# Designing a minibinder for an Enterococcus protein

The target is the Suppressor of fused-like domain-containing protein from Enterococcus.

Target sequence: MNQLSARMTIQKYLQERQIVFFDYLNHENRCLVVNLQGFENCPANRLEASFCFYSKCVEVRVYYTQFASNWLKNKKDDLSRIYRLLNYLNATIWLPINDGRQESIYPKSYFYTPRFILTEDETYDLCCEALIDYDVFEMAPLATLDYFTAVIPEYLNEVSIPIFFTLLDKITVDEAIQMIEQKKSSLF

Starting binder sequence: MRIEELLSQNEEALEEQLAQIEERFSRDPRRRRLARKAADLIRRAYRREISDEEMDRALDELKEQDPELFFAALQAYGMKGVRDFLERMR

Backbone model:
């Protein structure tokens, strides 16, 4: 599978599911940008995603809204607390999390273990990020897109409040971890 | 940081984003008019001078007229949702 075929497959997927997006193709294949609504624990009740296409892979980011980015750019001396929380999230991503409706969200998949990161680039995205090889994407394109447009967003929604309470200094990192641990289920 | 300071920063960020939208779409007179109208409606929605339902209808109309501007306006309108989020966290 090549870059153009992957881009068209993703567009078709989004169109068929009535997911709002815009493809910035005329800006040197920058990104296909997605608006994911209905996430009540997230700022603006939404998450955003970007698919940025390279020669051999597409980078996907599923990120909290521009508010998180703008605030983090301006509060650079607070980043150590966020990195400690992200390290915990990365270390425990394989554990299911309850969404409060007695359903478990399984955010880890065998092929796609995305990273919780803060990108210290021009956008300062607080996100789950992964690189998707086009040949791997071709093996299971619908399952891959379901994972990044539904499963990961649902997980980000469930951990949103602890993250933002930490950013707002309402709780400590240890308290945020405890809140998330109370939602975690054992696989065994 | 205090939530009142974040609310003030959020309003300033909205105005910056709306100014960027108006500049981005300024070369074509038709698109410039649409962008100014969208920006004014978003300000009114932010101030709760129009309902979210009224804003949603305006966005649906904009989607048919200019999909790129629609997406930019939808993102900017999200700043009202951020205001609502911060007020809940108060």

Every structure here, and every gain, loss or lack of change, is computed rather than measured.

## The target's strands and nearby surfaces

The binder's Phe71 rests against target Val20, Phe21, Phe22, Val33, Val34 and Asn35. What does tryptophan in place of Phe71 do?

It is predicted to impair binding greatly. Tryptophan keeps these neighbours except Val34, and contacts gained elsewhere do not compensate. The larger ring probably fits less well.

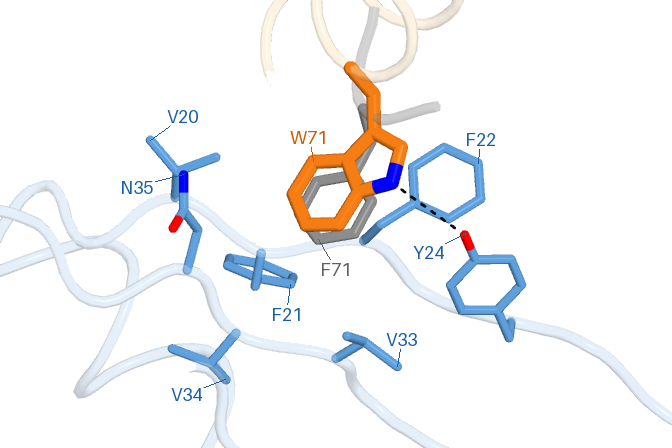
Tryptophan (orange) in place of Phe71 (gray), with target residues including Phe22, Val33 and Val34 in blue. Dashes in these pictures mark polar contacts in a single prediction; a bond that most other predictions lack is treated as absent in the text.

Binder Leu6 touches target Trp71, and binder Glu68 touches target Phe22. What about phenylalanine in place of Leu6 with arginine in place of Glu68?

The pair is predicted to be very harmful. No reliable bound arrangement emerges, so contacts cannot show whether added bulk or reversed charge is responsible.

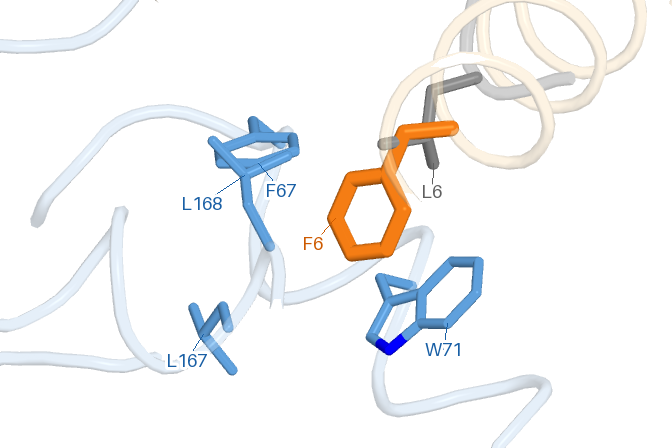
Phenylalanine in place of Leu6, near target Phe67, Trp71 and Leu168.

Binder Met89 touches target Phe165 and Leu168, and its backbone hydrogen-bonds to Lys170. How does histidine in place of Met89 fare alongside arginine in place of the strand-facing Phe71?

This design is predicted to bind more weakly. Arginine reaches target Tyr24 but retains only Phe22 and Val33 of the old neighbours, while histidine trades Leu168 for Ile161. Either polar substitution could weaken hydrophobic packing.

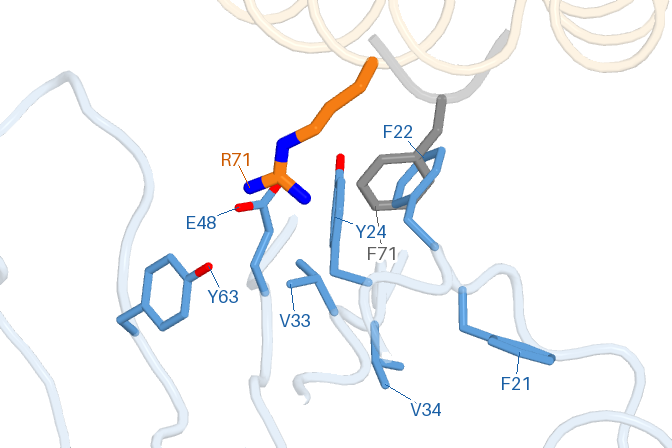
Arginine in place of Phe71, beside target Phe22, Tyr24 and Val33.

What happens with only valine in place of Glu68, next to target Phe22?

Binding is predicted to be far weaker, and the binder cannot be placed with confidence. Short, branched valine may suit this helix poorly or lack glutamate's reach and polarity.

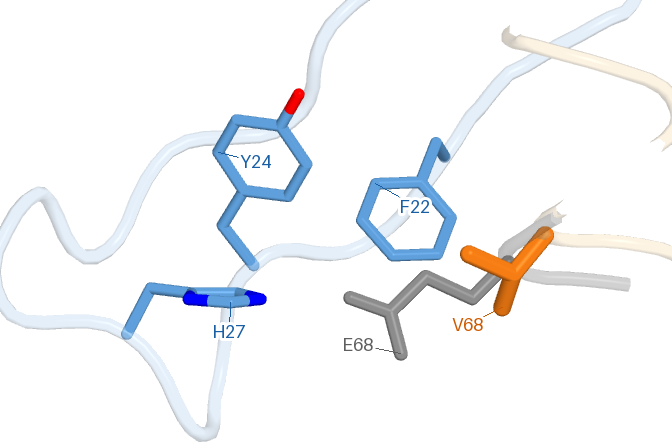
Valine in place of Glu68, near target Phe22, Tyr24 and His27.

Binder Pro67 grazes target Phe22, while binder Phe70 leans on target Val20. What follows from alanine in place of Pro67 and leucine in place of Phe70?

Together they are predicted to impair binding severely, leaving no dependable complex to explain why. The starting sequence remains the working design.

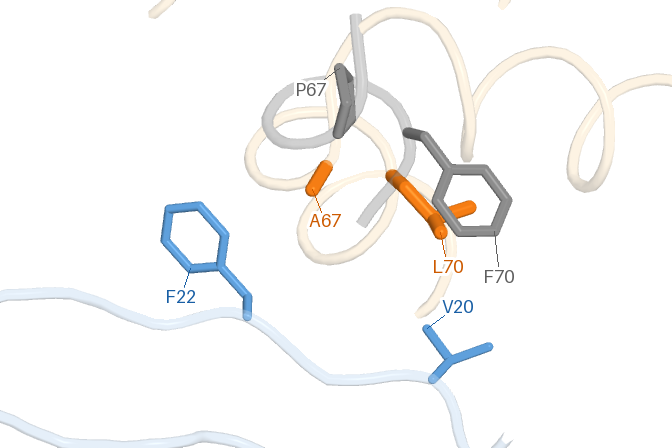
Alanine in place of Pro67 and leucine in place of Phe70, with target Val20 and Phe22.

## From target Gln66 across to the strands

Binder Ser8 has no lasting target contact, whereas binder Gln17 hydrogen-bonds to target Gln66. What do alanine in place of Ser8 and glutamate in place of Gln17 do?

They are predicted to improve binding, and both enter the working design. Ala8 makes no stable contact and Glu17 only brushes Gln66, so their contacts do not explain the gain. Alanine's preference for helices might contribute.

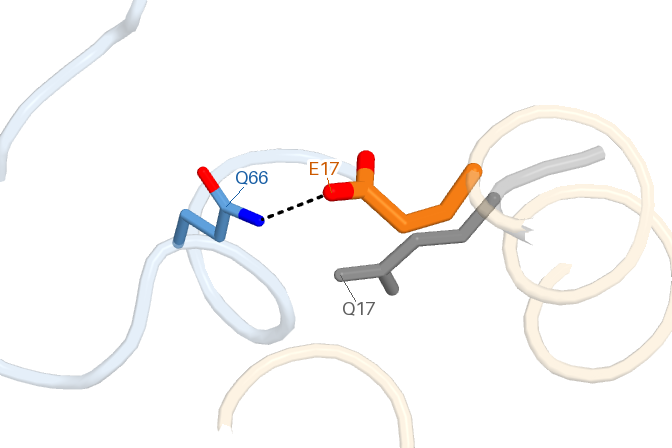
Glutamate in place of Gln17, beside target Gln66.

Binder Gly78 lies just within reach of target Ala44 and Arg46. What is the effect of tryptophan in place of Gly78?

The step is predicted to be strongly harmful. Tryptophan meets target Asn35 and Arg46, but binder Phe71 loses target Val33, and binder Glu68 loses target Phe22 and the hydrogen bond it makes to target His27 in the working design. The bulk probably displaces the helix.

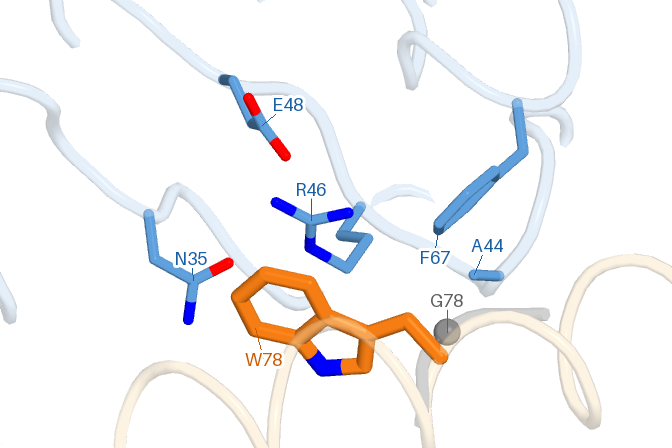
Tryptophan in place of Gly78, near target Asn35, Ala44 and Arg46.

Binder Phe71 now touches target Val20, Phe21, Phe22, Tyr24 and Val33. How does tryptophan in place of Phe71 fare here?

Again the design is predicted to bind much more weakly. Tryptophan gains Val34 and Asn35 but gives up Tyr24, and binder Glu68 loses its bond to target His27. Touching more residues need not mean fitting better.

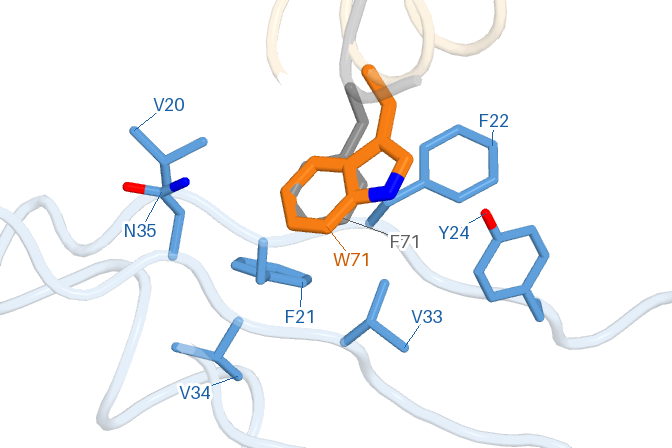
Tryptophan in place of Phe71, among target Tyr24, Val34 and Asn35.

What about methionine in place of Phe71, against that same patch?

A large loss of binding is predicted, with no trustworthy placement of the binder. Hydrophobic character alone seems insufficient, and a flat ring of phenylalanine's size may be needed.

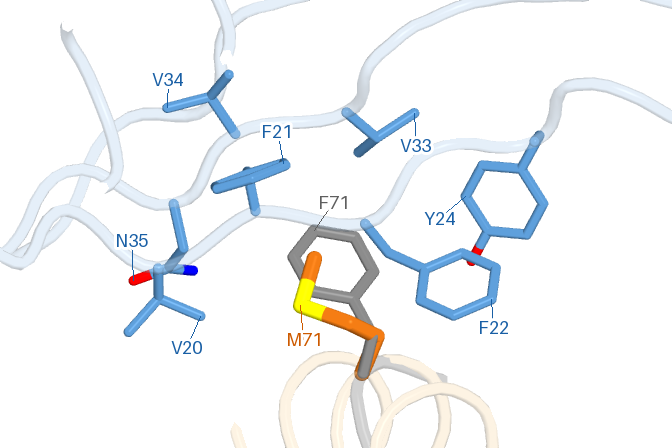
Methionine in place of Phe71, with target Phe21, Phe22 and Val33.

## The Pro43 loop and neighbouring strands

Binder Phe85 sits against target Pro43 and Phe164. What comes of tryptophan in place of Phe85?

This design is predicted to bind more tightly and becomes the working design. Tryptophan keeps those contacts and adds target Cys42 and Phe67, suggesting room for a broader ring.

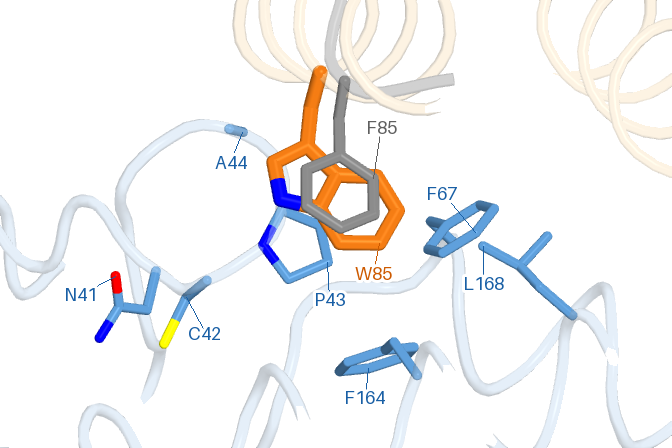
Tryptophan in place of Phe85, among target Cys42, Pro43, Phe67 and Phe164.

Binder Gln75 hydrogen-bonds to target Glu48, and binder Phe71 still covers the strands. What about lysine in place of Gln75 with methionine in place of Phe71?

The combination is predicted to be very harmful and yields no credible complex. Lysine could in principle pair with Glu48, but its own effect is hidden, since methionine alone is already predicted to be damaging.

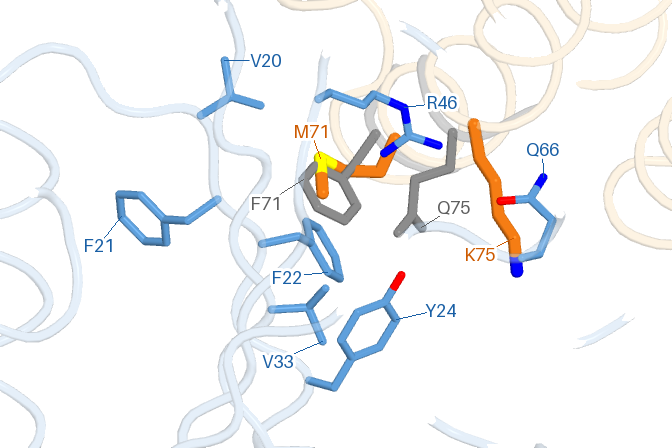
Methionine in place of Phe71 and lysine in place of Gln75, near target Phe22, Val33 and Arg46.

Binder Glu68 still engages target Phe22 and His27. How does leucine in place of Glu68 compare?

It is predicted to impair binding sharply. Leucine touches target Phe22 and Tyr24 but cannot hydrogen-bond to His27, and binder Phe71 loses target Val34 and Asn35. Taken with valine's result, this suggests that glutamate's polar tip helps seat the helix.

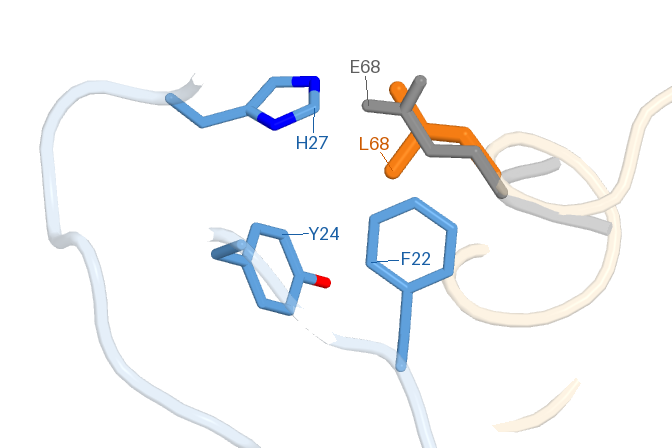
Leucine in place of Glu68, beside target Phe22, Tyr24 and His27.

## The helices around target Phe67 and Leu168

Binder Arg2 makes no persistent contact with the target. What does tyrosine in place of Arg2 change?

It is predicted to be harmless, leaving binding about the same, and is not kept. Tyrosine reaches target Asp169, a loop contact that apparently adds little.

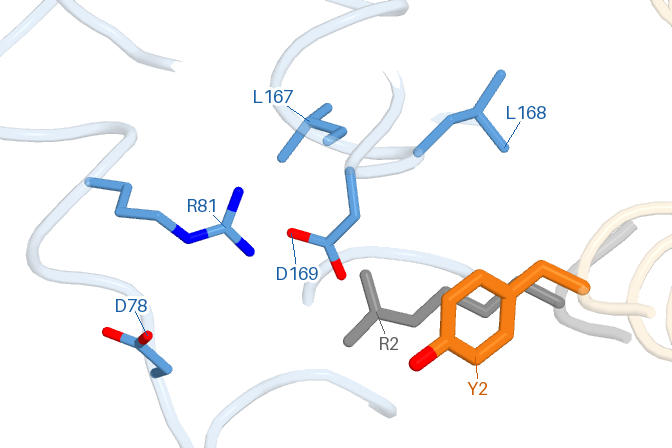
Tyrosine in place of Arg2, near target Leu168 and Asp169.

Binder Leu6 rests on target Trp71, and binder Met79 skims target Gln66. What happens with alanine in place of Leu6 and phenylalanine in place of Met79?

The step is predicted to be helpful, and both substitutions are kept. Ala6 touches target Phe67 and Trp71, while Phe79 lies against Gln66. Binder Trp85 gains hydrogen bonds to the backbone of target Asn41 and Cys42, although binder Met89 loses target Leu168. The helices may settle more snugly, but neither substitution can be credited alone.

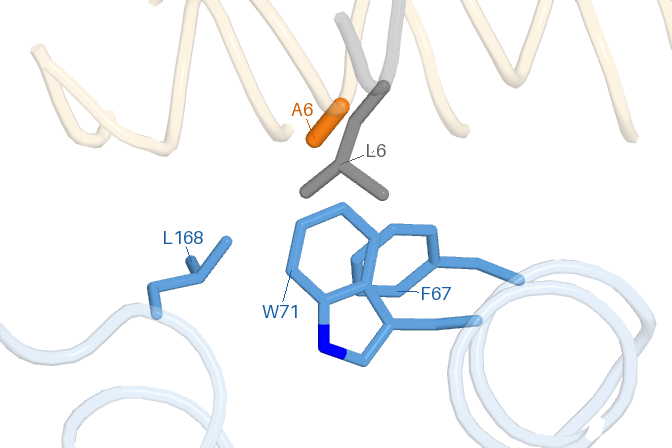
Alanine in place of Leu6, with target Phe67, Trp71 and Leu168.

Binder Leu86 contacts target Phe67 and Leu168. What results from glutamine in place of Leu86?

The design is predicted to bind far more weakly, so leucine stays. Glutamine keeps Phe67 but loses Leu168, and binder Gln75 loses its bond to target Glu48. A polar amide is probably costly in this hydrophobic spot.

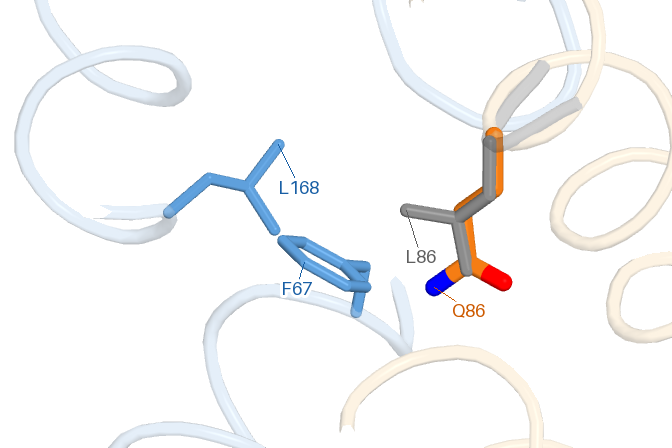
Glutamine in place of Leu86, beside target Phe67 and Leu168.

## The whole interface

The best design carries Ala6, Ala8, Glu17, Phe79 and Trp85, and is predicted to bind far more tightly than the starting binder.

Final sequence: MRIEEALAQNEEALEEELAQIEERFSRDPRRRRLARKAADLIRRAYRREISDEEMDRALDELKEQDPELFFAALQAYGFKGVRDWLERMR

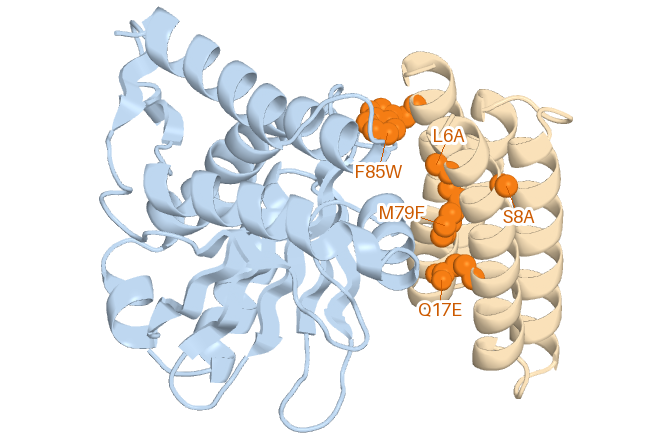
The final complex, with the target pale blue, the binder pale orange and the substituted side chains as orange spheres.

The predictions favor an interface carried mainly by the binder's fourth helix. Against the target's strands, they favor phenylalanine at binder position 71 and glutamate at 68, with binder Gln75 hydrogen-bonding to target Glu48. Farther along, they favor a broad tryptophan ring at 85 against the target's Pro43 loop, and hydrophobic leucine at 86 against target Phe67 and Leu168. The binder's small Ala6 and aromatic Phe79 are supported only as a pair, as are Ala8 and Glu17.

The changes to avoid in the binder, by these predictions, are a larger or more flexible side chain at 71, a hydrophobic replacement at 68, great bulk at 78 and a polar side chain at 86.